A proline on a strand of the target, a mycobacterial monooxygenase, lay beside two phenylalanines and an isoleucine, forming a nonpolar patch next to a helical surface rich in threonine. The binder was a helical miniprotein of 71 residues.

Target sequence: MSEPIVFINVFELAADKVDAFLAGWRKRAEFMAAQPGFVSFRIHRAVVPGARFQLVNVATWESIEALTTATGDDRFQAMIRDAAAEFDAIAYPAVYEVALEV

Starting binder sequence: SIVEKIIELAKETLKKAQKMLKAVKESGDKSAEAKKLIKELEKIEIDSILIQFEFQQNPPLVKALKKAEAQ

Predicted complex (target, then binder):
Amino acid sequence: MSEPIVFINVFELAADKVDAFLAGWRKRAEFMAAQPGFVSFRIHRAVVPGARFQLVNVATWESIEALTTATGDDRFQAMIRDAAAEFDAIAYPAVYEVALEV
Amino acid sequence: SIVEKIIELAKETLKKAQKMLKAVKESGDKSAEAKKLIKELEKIEIDSILIQFEFQQNPPLVKALKKAEAQ
């Protein structure tokens, strides 16, 4: 049994584009939720208007392979490319495991 | 373009790493060497997907690279 893996994607975009970006996020979320090994996600919006990183998505997957298979899917890749171009958004993803939990 | 070629190479690398991981895990080999290989392959998986993300989700980087390529 593989350890759960956490995918964190940090988005840099103009604050006035956040609502529209989130509206489009639902389709991507629905796609990912149907993929094998998906556990959960939660996208967070900045509470300070001037924040550089307006959105942060935290997703949990059952394994690295589940994460890489789902995110490597051409359909998903096209969705994230189109969203980045539409909103002039830059994403900074990384992969984590739980190091400490209280 | 060079961007498209890099993405395609990263996709091929991901698929190969996944295939090798499946083979090692199915072998039942639990030696220190096998565990180390699994870790290395998982790192390659992650790096390959992050490369794809960088080019899919960083339009300014892609634009800069395409501009340089056109010169």
């Amino acid at each position: 049994m593989s350890e759960p893996i956490v995918f964190i994607n940090v988005f840099e975009l103009a604050a006035d584009k956040v609502d529209a970006f989130l509206a489009g996020w639902r389709k991507r979320a629905e796609f990912m939720a149907a993929q094998p090994g998906f556990v959960s996600f939660r996208i967070h919006r900045a509470v300070v208007p001037g924040a550089r990183f307006q959105l942060v998505n935290v997703a949990t997957w059952e394994s690295i392979e589940a994460l890489t298979t789902a995110t490597g899917d051409d359909r998903f890749q096209a969705m994230i490319r189109d969203a980045a171009a539409e909103f002039d958004a830059i994403a900074y993803p990384a992969v984590y495991e739980v190091a400490l939990e209280v | 373009s060079i961007v498209e070629k890099i993405i395609e190479l990263a996709k091929e690398t991901l698929k190969k790493a996944q295939k090798m991981l499946k083979a090692v895990k199915e072998s039942g080999d639990k030696s220190a060497e096998a565990k180390k290989l699994i870790k290395e392959l998982e790192k390659i998986e992650i790096d390959s997907i992050l490369i794809q993300f960088e080019f899919q989700q960083n339009p300014p980087l892609v634009k800069a690279l395409k501009k340089a390529e056109a010169q």

The binder's second helix laid F53 against that proline, P93, and against the target's F7, T71, F76 and I80. Its first helix paired K11 with the target's D74 and hydrogen-bonded through Q18 to the target's T68 and T69. A binder loop, residues 57 to 59, ran beside the target strand bearing I90 and A91. Every structure and effect described here came from comparing computed models of the complex, and none was measured. Each trial made replacements in the baseline, the best binder up to that point.

The first trial, E45Y, was predicted to weaken binding greatly. The glutamate, on the second helix, had rested on the target's I64 and T68 and hydrogen-bonded to T68. With tyrosine, the binder could not be placed reliably. A rigid ring may have been too bulky here, though no dependable structure showed this.

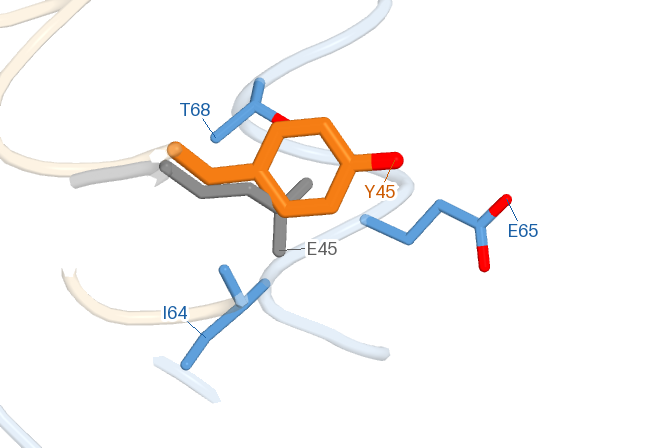
E45Y beside the target's I64, E65 and T68, with the old side chain gray, the new one orange and target residues blue. Each close-up shows one of several predicted models, with close polar atoms joined by dashes; the discussion ignores those that don't recur across predictions.

Q56N was predicted to strengthen binding and entered the baseline. Like the glutamine at the end of the second helix, asparagine hydrogen-bonded to the target's Q77 and lay against I80 and R81, while the binder's E45 lost touch with the target's I64. The contacts did not explain the gain, although a shorter amide has less freedom to lose on binding.

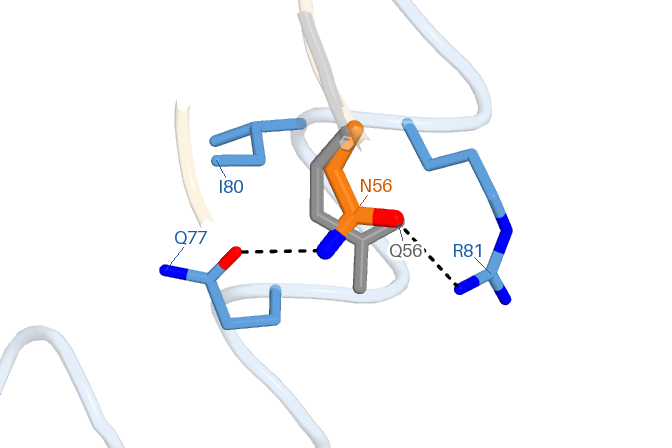
Q56N with the target's Q77, I80 and R81.

L14M left predicted binding essentially unchanged and was not kept. Leucine, on the first helix, only grazed the target's T68 and G72. Methionine settled onto T68, and the binder's E45 regained the target's I64, but the added contact brought no evident benefit.

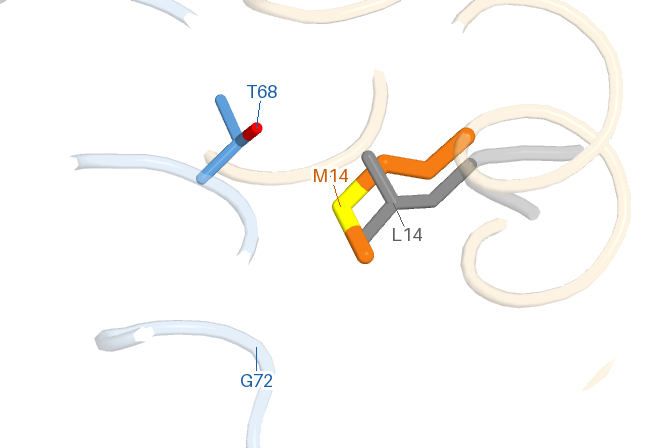
L14M near the target's T68 and G72.

Weaker binding was predicted for N58T. The loop asparagine had lain against the target's I90, which threonine scarcely reached. Its neighbors suffered too: Q57 lost its hydrogen bonds to the target's N9 and A91 backbone, and P59 left the target's A84. Threonine, branched close to the backbone, probably favored a different loop shape.

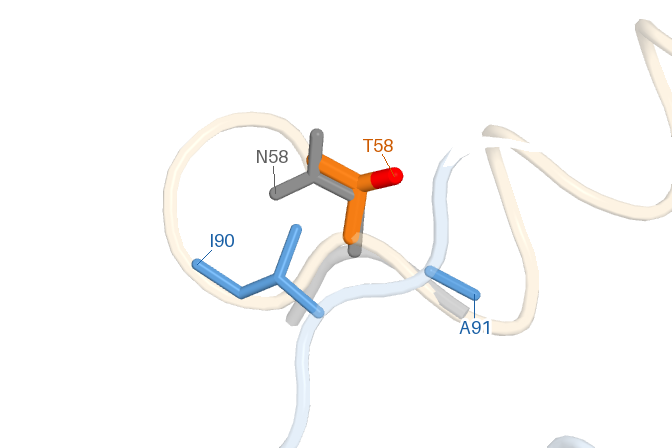
N58T beside the target's I90 and A91.

K11L+E42Q+E45D+F53I brought a large predicted weakening. The original residues had supplied, respectively, the salt bridge to the target's D74, contact with I64, a hydrogen bond to T68 and the ring in the nonpolar patch. No trustworthy arrangement of the complex emerged, and the loss could not be assigned to any one replacement.

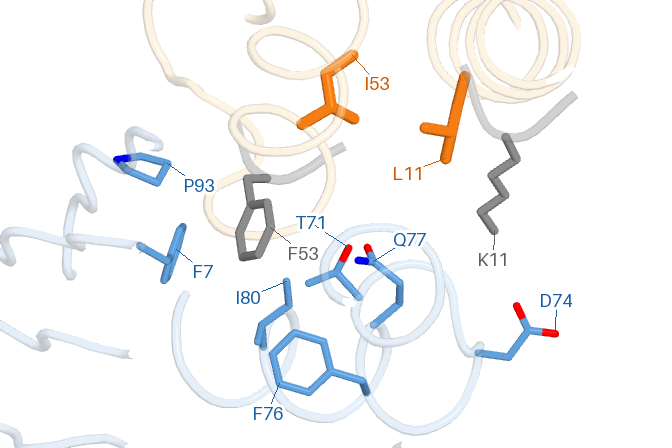
F53I and K11L with the target's F7, T71, D74, F76, I80 and P93.

L50Q was predicted to weaken binding. Leucine, midway along the second helix, had covered the target's P93, whereas glutamine hydrogen-bonded to that residue's backbone. The new bond apparently did not repay the loss of nonpolar contact and the cost of drawing an amide out of water.

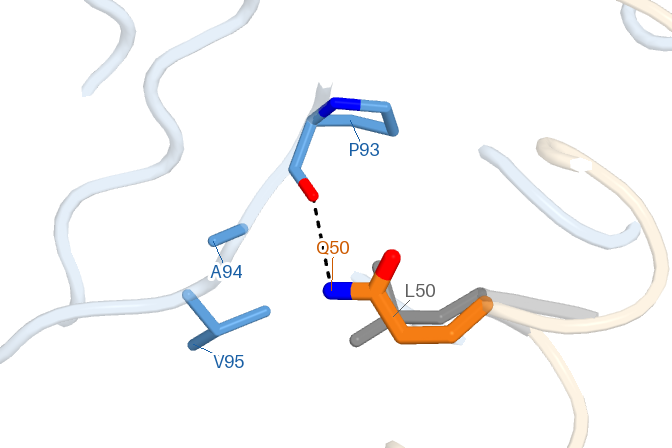
L50Q against the target's P93, A94 and V95.

With E45R+P59T, predicted binding fell sharply. Arginine formed a salt bridge with the target's E65 in place of the hydrogen bond to T68, and threonine touched P93 where proline had touched A84. The whole binder shifted. Its loop gained hydrogen bonds to the target's A89 and A91 and contact with Y92, but K11 and Q18 lost their polar links to the target. Losing these first-helix anchors plausibly outweighed the gains.

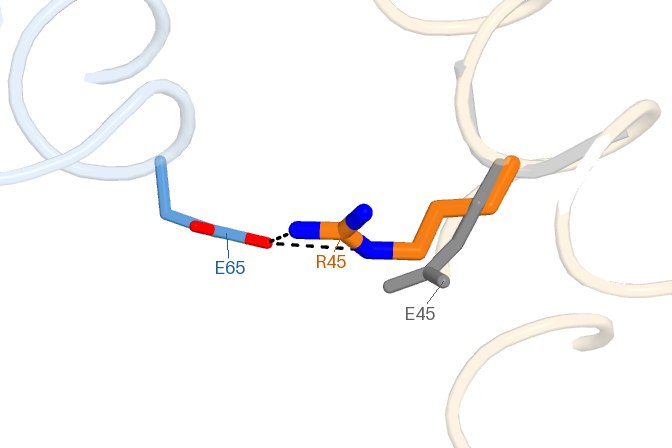
E45R near the target's E65, with the old binder superimposed on the new pose.

L50F+Q52N was also predicted to weaken binding substantially. Phenylalanine spread from the target's P93 onto A94 and V95, and asparagine, on the same helix, met Q77, which glutamine had only brushed. More contact thus accompanied a poorer result. The ring may have fitted the strand awkwardly, but the two effects were not separated.

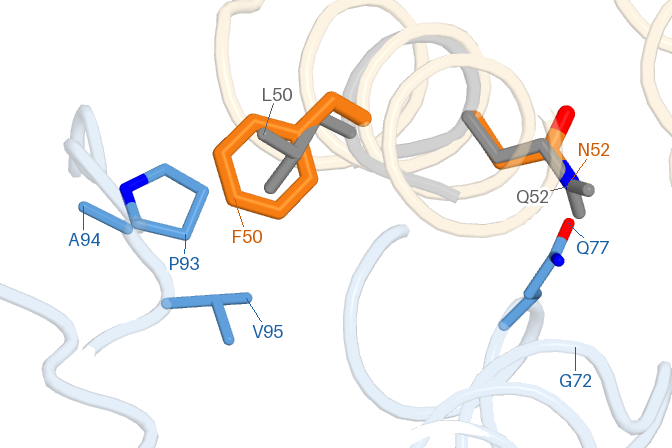
L50F and Q52N with the target's G72, Q77, P93, A94 and V95.

The models predicted weaker binding for F53I+P59L. Isoleucine kept most of the phenylalanine's partners but did not reach the target's F76, and leucine found no lasting partner to replace A84. The binder's Q57 also lost its backbone bond to the target's A91, and its P60 left the target's I90. A less well filled patch and a loosened loop could both have contributed.

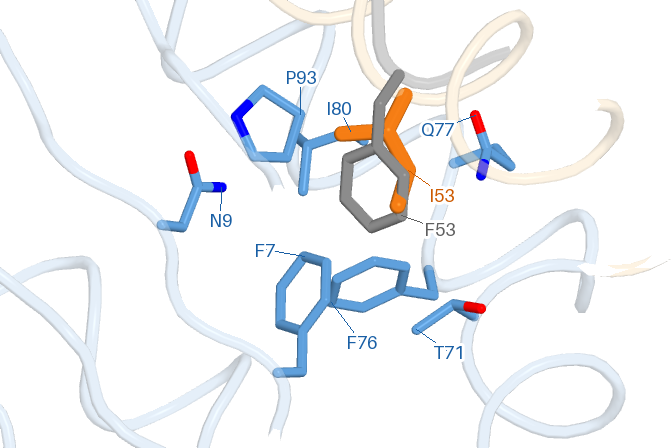
F53I among the target's F7, T71, F76, I80 and P93.

N58G was predicted to weaken binding. Glycine hardly touched the target's I90, and the binder's P59 again came away from the target's A84. Since threonine had caused these losses too, asparagine seemed to support the loop in a way that neither a branched side chain nor a flexible backbone could.

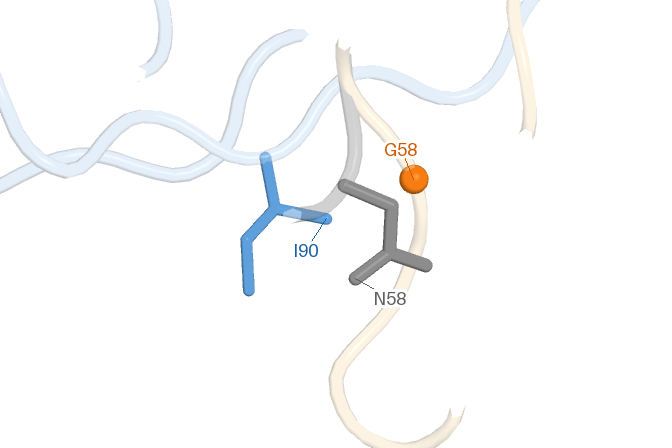
N58G next to the target's I90.

Stronger binding was predicted for E45M+Q57G, which became the baseline. Methionine gave up the hydrogen bond to the target's T68 but lay across T68 and E65, removing a negative charge from near that glutamate. Glycine surrendered side-chain contacts with the target's N9, I80 and A91 while preserving the backbone bond to A91. The binder's L21 and Q52 also gained contact with the target's E65 and Q77, respectively. A flexible, uncharged chain at 45 offered a plausible explanation, though neither replacement was tried alone.

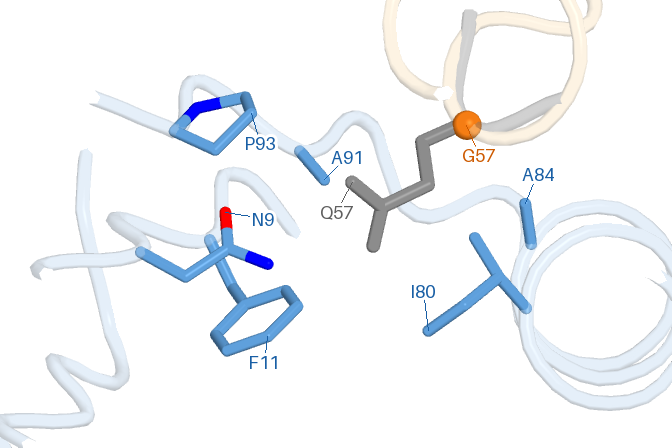
Q57G with the target's N9, F11, I80, A84, A91 and P93.

P59R made no appreciable difference to predicted binding and was set aside. Arginine traded proline's contact with the target's A84 for a hydrogen bond to the A91 backbone and contact with Y92, and the binder's K63 paired with the target's D88. However, the binder's G57 lost its backbone bond, and its N58 and P60 left the target's I90. Gains and losses seemingly cancelled.

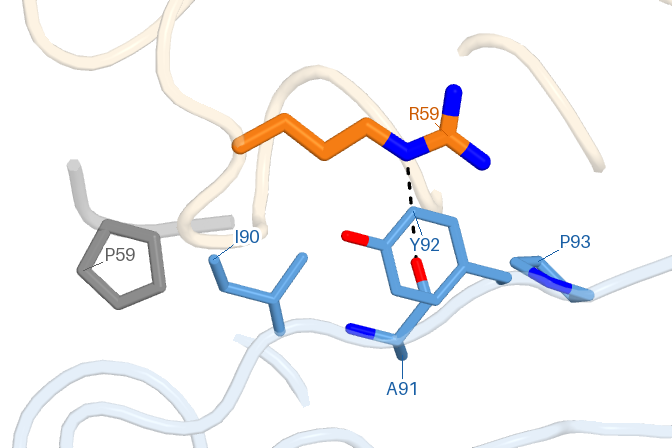
P59R along the target's I90 to P93, with the old binder superimposed on the new pose.

I51T+Q52M+P59R+L61E was predicted to strengthen binding, and all four were carried forward. Methionine extended position 52 from the target's Q77 onto G72, where the lack of a side chain leaves room for close approach. Arginine again engaged the target's A91 and Y92 as G57 lost its bond, and the binder's N58 gained a hydrogen bond to the target's D88. Positions 51 and 61, on the second and third helices, became polar and made no steady target contact before or after. Because P59R alone had been neutral, the gain probably required at least one of the others.

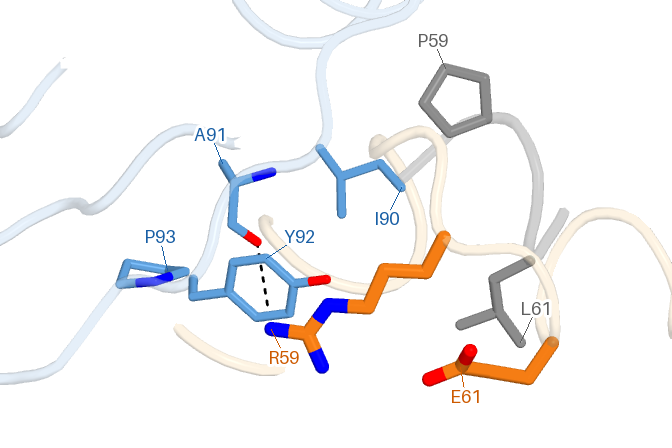
P59R and L61E with the target's I90 to P93, the old binder superimposed on the new pose.

M52D was predicted to weaken binding. Aspartate still met the target's Q77 but no longer reached G72. In the loop, N58 lost its bond to the target's D88, although R59 gained contact with I90. A short, charged side chain was presumably a poor cover for the surface that methionine had spanned.

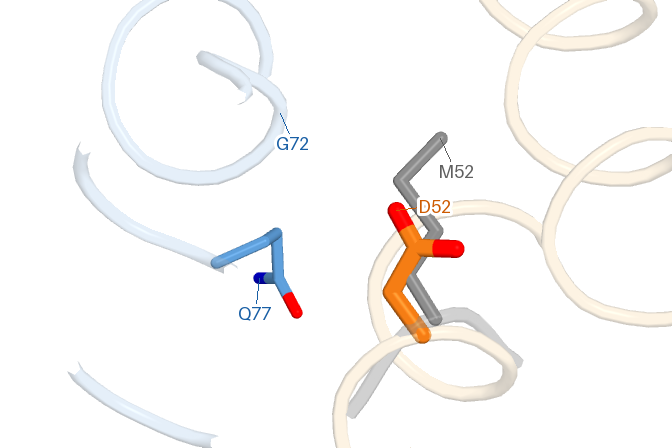
M52D beside the target's G72 and Q77.

A large drop in predicted binding followed M45I+M52L+N58G+R59H. Isoleucine retained only T68 of the target's I64, E65 and T68, and leucine lost G72 and merely skimmed Q77. Glycine lost the bond to D88 and most contact with A84. Histidine preserved the links to A91 and Y92 and added I90, while the binder's I49 gained the target's T71. The branched chains seemed to lack methionine's reach, but N58G, unfavorable earlier, may have shared responsibility.

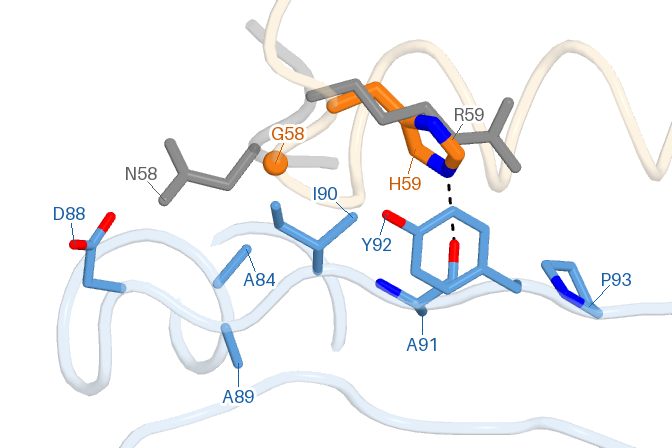
R59H and N58G with the target's A84 and D88 to P93.

I46D+I49L was predicted to weaken binding severely. On the second helix, aspartate kept the target's V95 but lost I64, and leucine added T71 to the existing contact with T68. The binder's E42 also ceased to sit near the like charge of the target's E65. Placing a carboxylate on nonpolar surface was the likelier cause, although the pair was tested only together.

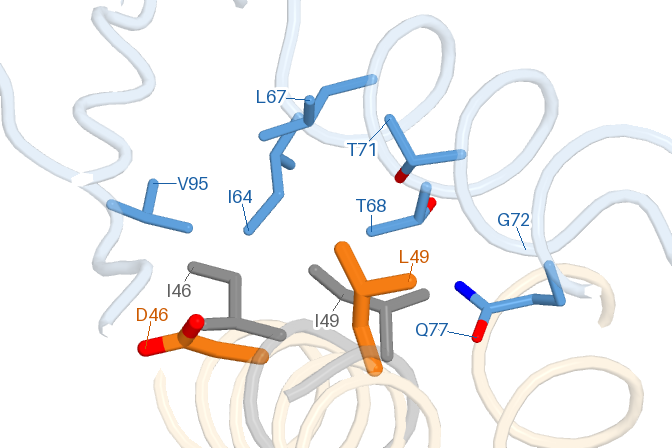
I49L and I46D with the target's I64, T68, T71 and V95.

The best design came from the thirteenth trial and carried E45M+I51T+Q52M+Q56N+Q57G+P59R+L61E. It was predicted to bind far more strongly than the starting binder, with a confidently modelled interface.

Final binder sequence: SIVEKIIELAKETLKKAQKMLKAVKESGDKSAEAKKLIKELEKIMIDSILTMFEFNGNRPEVKALKKAEAQ

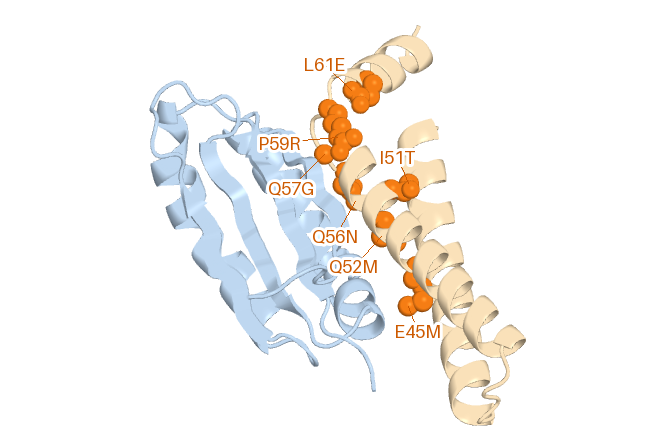
The final complex, with the target pale blue, the binder pale orange and side chains that differ from the start as orange spheres.

The predictions favored a nonpolar face on the binder's second helix: F53 in the patch around the target's F7, F76 and P93, L50 on P93, I46 on I64 and V95, and I49 on T68. Long, flexible methionines at 45 and 52 suited the target's helical surface, although both arrived alongside other replacements. Around this core, the favored design had binder K11 and K25 paired with the target's D74 and E65, Q18 bonded to T68 and T69, and a short amide at 56 facing Q77 and R81. In the loop, the models preferred asparagine at 58 and accepted glycine at 57 and arginine at 59.

The predictions argued against tyrosine at 45, glutamine at 50, aspartate at 52, and threonine or glycine at 58. From combined replacements only, they also cautioned against arginine at 45, a charge at 46, a ring at 50 and a smaller side chain at 53. New hydrogen bonds or salt bridges were not favored when they came at the expense of nonpolar cover or the first helix's anchors.